# Antibody Fv edits against a Rab-GAP TBC domain-containing protein

Target, a Rab-GAP TBC domain-containing protein: MLGLRSDQEVLGELVRTKAPAVGQLMDQYPGIWTLVVSRWFICLYIDILPIETVLRIWDCLFYEGSKVLFRVALTLIVHHQSEILRARSLPDVCECFKQITQGAFTLDCHTFMQKIFSEPGSLSRTTIEKLREKYRKQVEEESHQP

Starting Fv, with heavy and light chains each numbered sequentially: VH: QVQLTESGPGLVAPSQSLSITCTVSGFSLKIYGIHWVRQPPGKGLEWLVVIYRYGSTYYNSALKSRLSISKDNSKSQVFLKMNSLQTDDTAMYYCARYAPENYWGQGTTLTVSS VL: DIELTQSPATLSVTPGDSVSLSCRASQSVRDAFHWYQQKSHESPRLLIKYKDISASGIPSRFSGSGSGTDFTLSINSVETEDFGMYFCQQFYQYPFTFGGGTKLEIK

The predicted pose of the binder on its target:
Amino acid sequence: MLGLRSDQEVLGELVRTKAPAVGQLMDQYPGIWTLVVSRWFICLYIDILPIETVLRIWDCLFYEGSKVLFRVALTLIVHHQSEILRARSLPDVCECFKQITQGAFTLDCHTFMQKIFSEPGSLSRTTIEKLREKYRKQVEEESHQP
Amino acid sequence: QVQLTESGPGLVAPSQSLSITCTVSGFSLKIYGIHWVRQPPGKGLEWLVVIYRYGSTYYNSALKSRLSISKDNSKSQVFLKMNSLQTDDTAMYYCARYAPENYWGQGTTLTVSS
Amino acid sequence: DIELTQSPATLSVTPGDSVSLSCRASQSVRDAFHWYQQKSHESPRLLIKYKDISASGIPSRFSGSGSGTDFTLSINSVETEDFGMYFCQQFYQYPFTFGGGTKLEIK
């Protein structure tokens, strides 16, 4: 879906800004963001994160809007940079992205929710909207190329 | 085969502006980002800037006021512009693709002298 | 900016010796760390990526180790083609920075 592909590219851009080492690792694998995070955005983290944490994220969606989805993804990635950077292959990256969604960091929903507003740093709604429009145009142009 | 080739004016007077071109082949600028790095004679390496596939740019803050980067995907070219040149901008200028494999151009020398 | 300090500045060795080059970061760069080789009149060549992974085509006598702020490049049994400059790089945060270099020269 066009909007989903755009948001996956927006995440890639935000990672290049906030965690450039992970961005460079992921650039080794064209299409990797779609492969590892598409379900995060499609399912709004259902069956990705622990249920109590998912419910808290959904509460924030009402008040903060969809930028919370990017805060969650960035927090998972920034917090687990060292683990991600140890990946040696595409299967290692895929396994790592599954593992970072589970465990103590995500089970403690109070602490996790505090982290999503601190670990990514500043993330404005205007920045996300500009990136969405940029990548929506790029994705559309790629679809219509002869 | 992946290739990067830098080209520039070679010699420029102080206070003037410079444009250096990186021409790439064997891969698409629509997919991969390009970095610029310089090396003064007999000295170490200094990272300058990166431009990513969709045009996002990140500059070395010490030089940001004088640098700009742009590209033309259809020509497979990346352009580095630097204003207000000083003699200490004399260096070898490299373009590079860092990922998925690391490739560097052979560099182009810039001398800033009156 | 994250400062990288390489030591020693110059290392004089005989072919066949084993050596270690050091790079210390002013703050943790986690595993976001590369080693480059630069021979006379050549472009830099990536040797070790992400602290301890050999780049494509790099001889097994080169290895990386360390963590966080302290990194080591080891060359086991130096060969004549290994003489030149060695640079470390961090890419944990912008701006990316290089160390000042270590010159490996024949004794």

All structures and changes in binding described here were computed, and none was measured.

1. The first mutant carried light F96->L in CDR-L3, where the phenylalanine rested against target P20. The modelled interaction became much weaker, and the starting design remained the current lead. The mutant could not be placed reliably on the target, so its contacts were unknown, but leucine may have covered the proline less well than a flat ring.

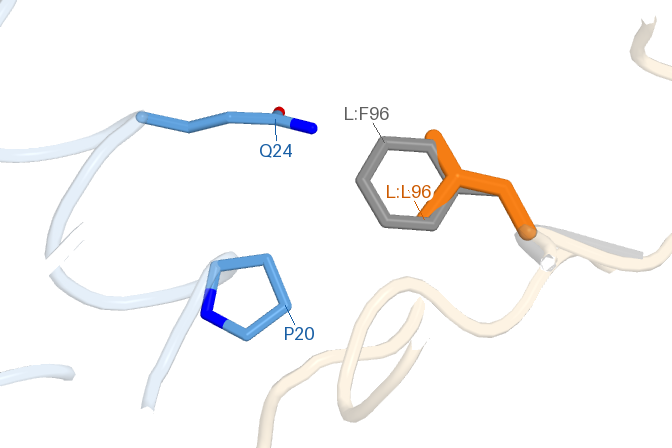
Light F96->L near target P20 and Q24, with the old side chain gray, the new one orange and target residues blue. Each close-up shows one of several predicted models, with close polar atoms joined by dashes; the text follows the consensus of the predictions, so the two can differ.

2. Heavy P100->Y replaced a CDR-H3 proline that lay against target Q28. This strengthened the modelled interaction, and the mutant became the current lead. The tyrosine still met Q28, while heavy I31 reached target P30 and light Y92 reached target Q81. Light Y50 lost its hydrogen bond to the target L25 backbone, and light D52 its salt bridge to target R88. The gain may have reflected a shift of the whole Fv more than the tyrosine's own contact.

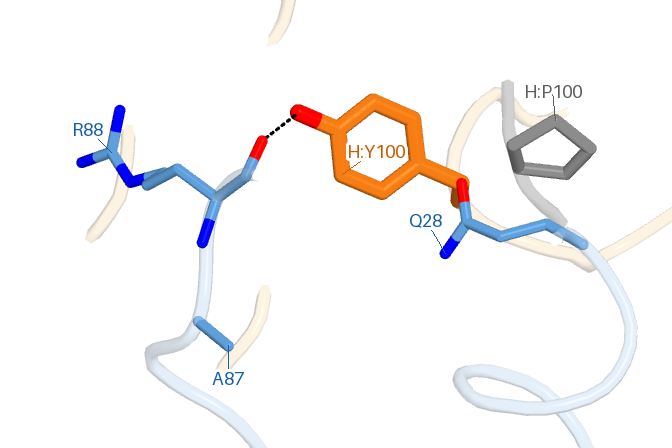
Heavy P100->Y with target Q28, A87 and R88, the old binder overlaid on the new pose.

3. Heavy Y98->L and light D31->V were made together. The CDR-H3 tyrosine had contacted target Q24, and the CDR-L1 aspartate had lain against target S82 and L85 while forming a salt bridge with target R86. The modelled interaction grew stronger, and both edits were kept. The leucine only grazed Q24, which gained a hydrogen bond from heavy Y52. The valine retained S82 and L85 without the salt bridge, and light K51 no longer sat near the like-charged R86. Light R30 added a hydrogen bond to the target H79 backbone, while light Y92 left target Q81. A nonpolar side chain plausibly suited L85, but neither edit could be credited alone.

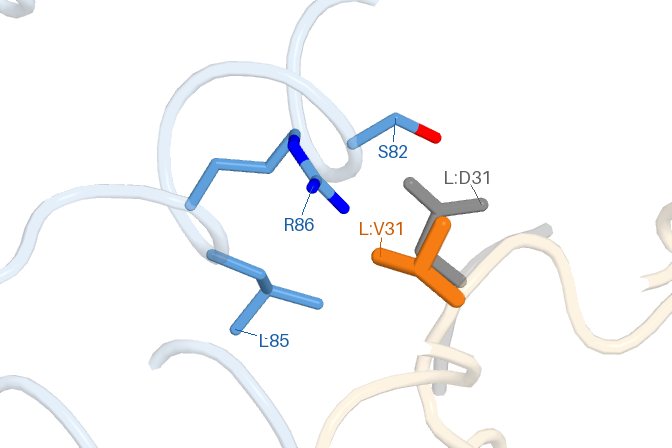
Light D31->V with target S82, L85 and R86.

4. Heavy R53->W removed a CDR-H2 arginine that formed a salt bridge with target E9 and lay near the like-charged target R16. A much weaker modelled interaction followed, and the edit was dropped. No dependable placement emerged. Loss of the charge pair, the bulk of tryptophan, or both may have been responsible.

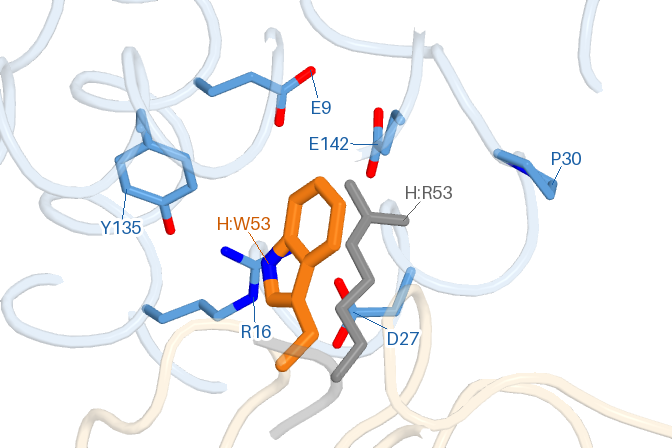
Heavy R53->W with target E9, R16, D27, P30, Y135 and E142.

5. This mutant combined heavy Y52->H in CDR-H2 with light Y50->R in CDR-L2. Heavy Y52 had leaned on target R16 and hydrogen-bonded to target Q24, and light Y50 had touched target L85. The modelled interaction weakened sharply, leaving the current lead unchanged. The histidine kept R16 but not the Q24 bond. The arginine kept L85 and hydrogen-bonded to the backbone of target L85 and A87. Light F91 gained a backbone bond to target A21, but light Y94 lost its bond to the R16 backbone, and light K51 again approached target R86. Extra positive charge near the target's arginines may have outweighed the new bonds, although the edits were not separated.

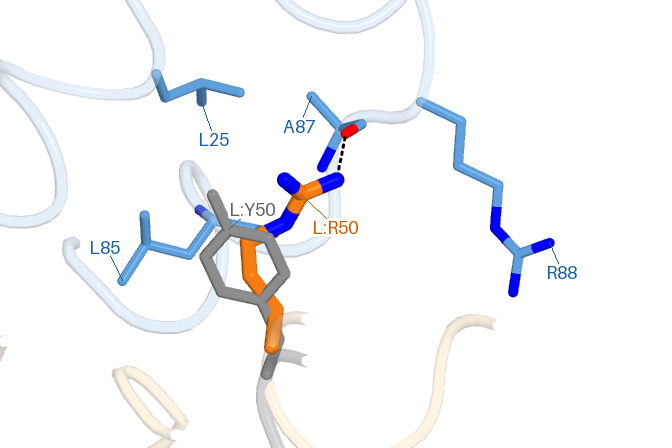
Light Y50->R with target L25, L85, A87 and R88.

6. Heavy R53->S and heavy L98->M changed the arginine paired with target E9 and the leucine that skimmed target Q24. Together they made the modelled interaction much weaker, and neither was kept. The serine found no lasting partner, and the methionine made as little contact as leucine had. Heavy Y54 lost its contact with target Y135 and its hydrogen bond to target E142, and heavy Y52 lost its bond to Q24. Taken with mutant 4, this suggested that the arginine helped seat CDR-H2, though a cost from methionine remained possible.

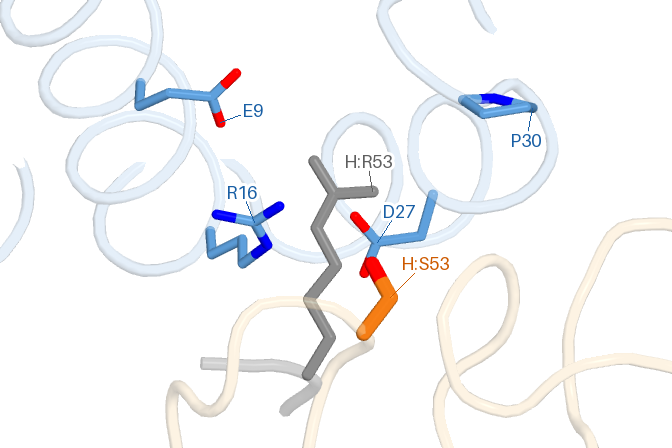
Heavy R53->S with target E9, R16, D27 and P30.

7. Light D52->P replaced a CDR-L2 aspartate that, in the current lead, formed a salt bridge with target R86. The modelled interaction was far weaker, and the mutant was set aside. The proline made no persistent target contact, and light F96 lost touch with target Q24. Removing a negative charge beside this basic patch was probably costly, and proline may also have distorted the loop.

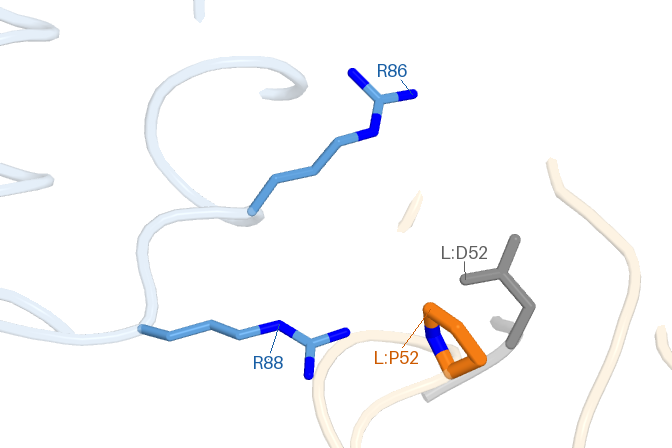
Light D52->P with target R86 and R88.

8. Light F96->M exchanged the ring that now contacted both target P20 and Q24. It greatly weakened the modelled interaction and was not retained. The methionine held Q24 but lost P20. Heavy Y52 lost its Q24 bond, while heavy Y58 met target R16 and light F91 formed a backbone bond with target A21. Since leucine had also fared badly here, the site appeared to need an aromatic face against the proline, beyond simple hydrophobicity.

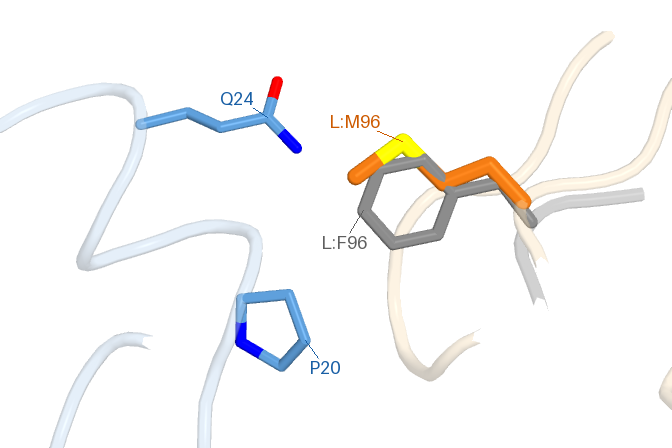
Light F96->M with target P20 and Q24.

9. Light F91->V shortened a CDR-L3 side chain that rested on target A21. The modelled interaction was essentially unchanged, and the current lead stood. A backbone-to-backbone hydrogen bond with A21 replaced the packing, light I53 reached target R86, and heavy Y52 lost its bond to target Q24. Either these changes balanced or the ring contributed little.

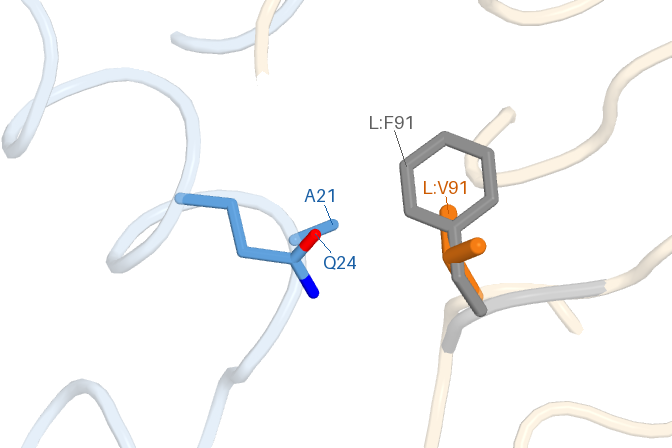
Light F91->V with target A21 and Q24.

10. Light Y94->I altered a CDR-L3 tyrosine that lay against target P20 and hydrogen-bonded to the target R16 backbone. The result was a weaker modelled interaction, and the edit was discarded. Isoleucine preserved the P20 contact but had no hydroxyl for the bond, a likely source of the loss. Hydrogen bonds from heavy Y52 to target Q24 and from heavy Y58 to target T17 also disappeared, while light F91 gained a backbone bond to target A21.

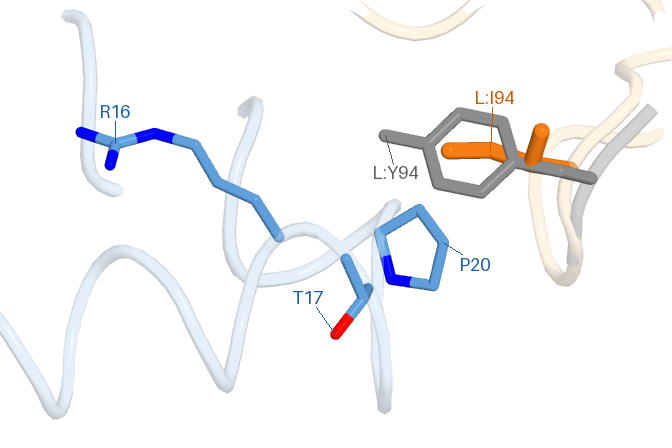
Light Y94->I with target R16, T17 and P20.

11. Light R30->V replaced the CDR-L1 arginine that hydrogen-bonded to the backbone of target V78 and H79. The modelled interaction weakened, so the arginine stayed. The valine touched only target S82, probably because a short nonpolar side chain could neither reach nor bond to those backbone groups. Target R86 also lost its salt bridge with light D52 and came close to light K51.

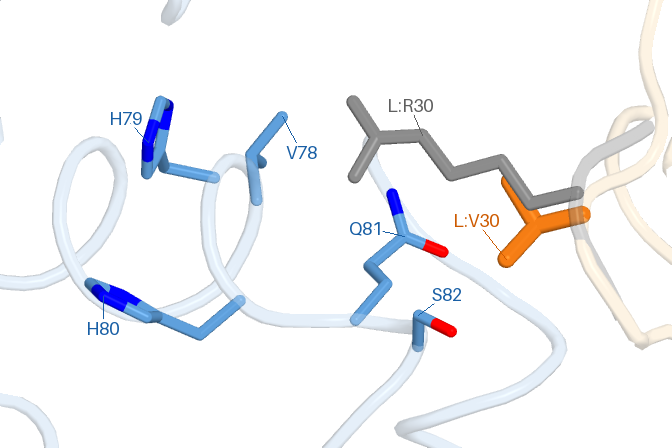
Light R30->V with target V78, H79, H80, Q81 and S82.

12. Heavy Y100->P restored the starting residue where the tyrosine now contacted target L25 and Q28. The modelled interaction became stronger, making this mutant the current lead. The proline touched only Q28, and light F96 lost its contact with target Q24, so the contacts did not explain the gain. The opposite edit had helped in mutant 2, before heavy L98 and light V31 were present, which suggested that the preference depended on the surrounding sequence.

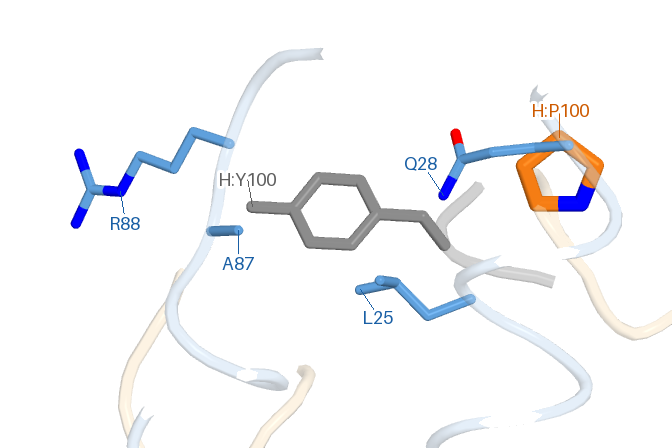
Heavy Y100->P with target L25, Q28, A87 and R88.

13. Heavy A99->G removed the methyl group of a CDR-H3 residue that only brushed target Q24. The edit gave a stronger modelled interaction and was carried forward. Glycine remained marginal to Q24, but neighboring heavy P100 now reached target L25. Light R30 gained a hydrogen bond to target S82 and light Y92 met target Q81, while heavy Y52 parted from Q24. The backbone freedom of glycine may have let the loop settle more closely against the target.

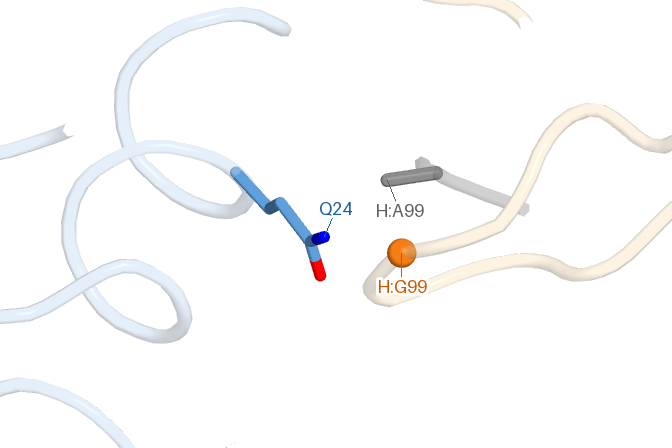
Heavy A99->G with target Q24.

14. Heavy Y52->S was paired with light Y50->R. The heavy tyrosine had rested on target R16, and the light one on target L85 and R88. The modelled interaction became far weaker, and both edits were dropped. The complex was too uncertain for contacts to be assigned. As in mutant 5, lost tyrosine packing or charge repulsion could have contributed, and the two positions could not be judged separately.

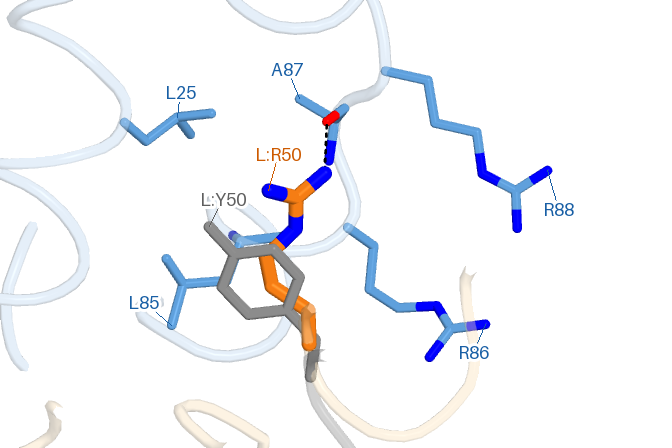
Light Y50->R with target L25, L85, R86, A87 and R88.

15. Light F91->V was made again in the updated current lead, where the ring still lay on target A21. The strength of the modelled interaction hardly moved, and the edit was not adopted. The valine only skimmed target P20 and A21. Heavy Y52 regained its hydrogen bond to target Q24 as light R30 lost its bond to target S82, possibly an even trade.

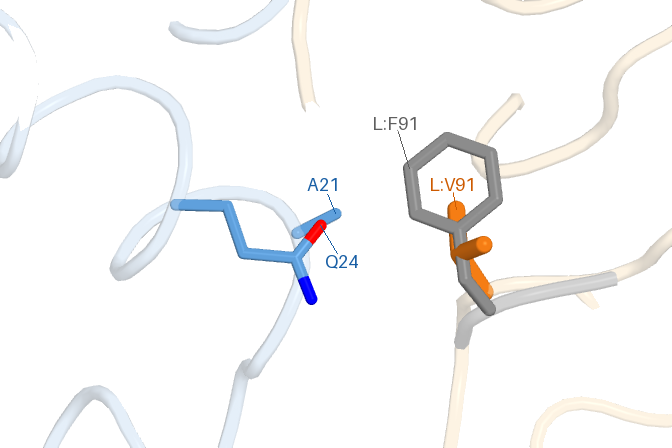
Light F91->V beside target A21 and Q24.

16. Light F91->L put a larger aliphatic side chain than valine in place of the same ring on target A21. The modelled interaction stayed about level, and phenylalanine was retained. The leucine lightly brushed target P20, A21 and Q24, with the same exchange of hydrogen bonds as in mutant 15. Close packing at this position therefore seemed dispensable.

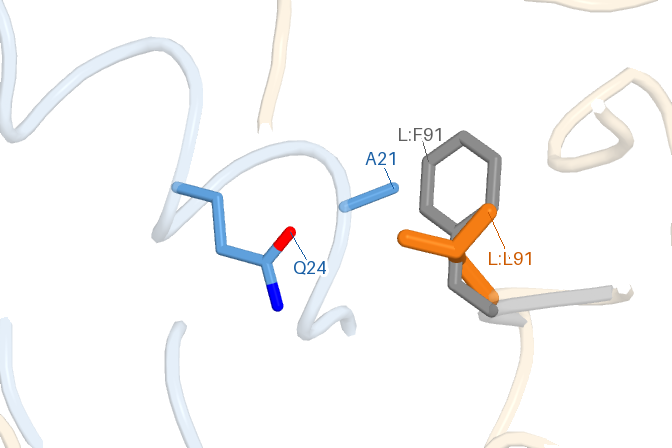
Light F91->L with target A21 and Q24.

The best design overall was mutant 13, which differed from the start by heavy Y98->L, heavy A99->G and light D31->V. Its modelled interaction was much stronger than that of the starting Fv, and its interface was predicted with confidence.

Final Fv: VH: QVQLTESGPGLVAPSQSLSITCTVSGFSLKIYGIHWVRQPPGKGLEWLVVIYRYGSTYYNSALKSRLSISKDNSKSQVFLKMNSLQTDDTAMYYCARLGPENYWGQGTTLTVSS VL: DIELTQSPATLSVTPGDSVSLSCRASQSVRVAFHWYQQKSHESPRLLIKYKDISASGIPSRFSGSGSGTDFTLSINSVETEDFGMYFCQQFYQYPFTFGGGTKLEIK

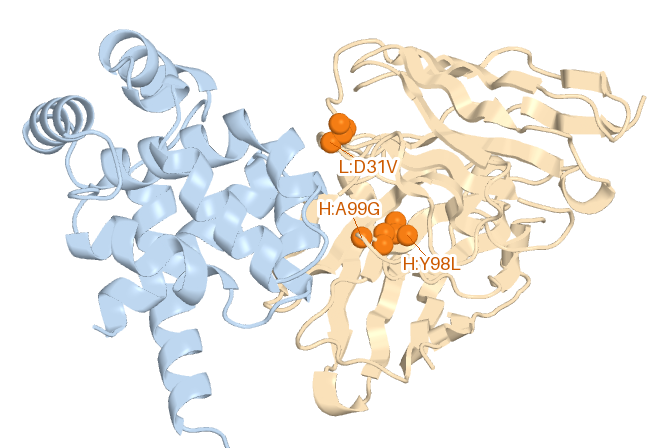
The whole final complex, with the target pale blue, the binder pale orange and side chains that differ from the start as orange spheres.

On the light chain, the predictions favored aromatic rings around target P20: light F96, and light Y94 with its hydrogen bond to the target R16 backbone. Along target V78 to R88, they favored a long hydrogen-bond donor at light 30 and an acidic residue at light 52, facing target R86. Light V31 and Y50 covered target L85, although neither was tested alone. Light 91 tolerated phenylalanine, valine or leucine.

On the heavy chain, the predictions favored keeping R53, whose final partner was the target D27 backbone instead of target E9. Heavy Y54, S56 and Y58, never edited, supplied hydrogen bonds to target E13, T17, K134 and E142. Beside target Q24, L25 and Q28, the preferred CDR-H3 combination was the compact heavy L98, G99 and P100, with the choice at heavy 100 apparently depending on context. The predictions argued against nonaromatic replacements at light 94 and 96, valine at light 30, proline at light 52, loss of the arginine at heavy 53, and arginine at light 50 combined with a smaller residue at heavy 52.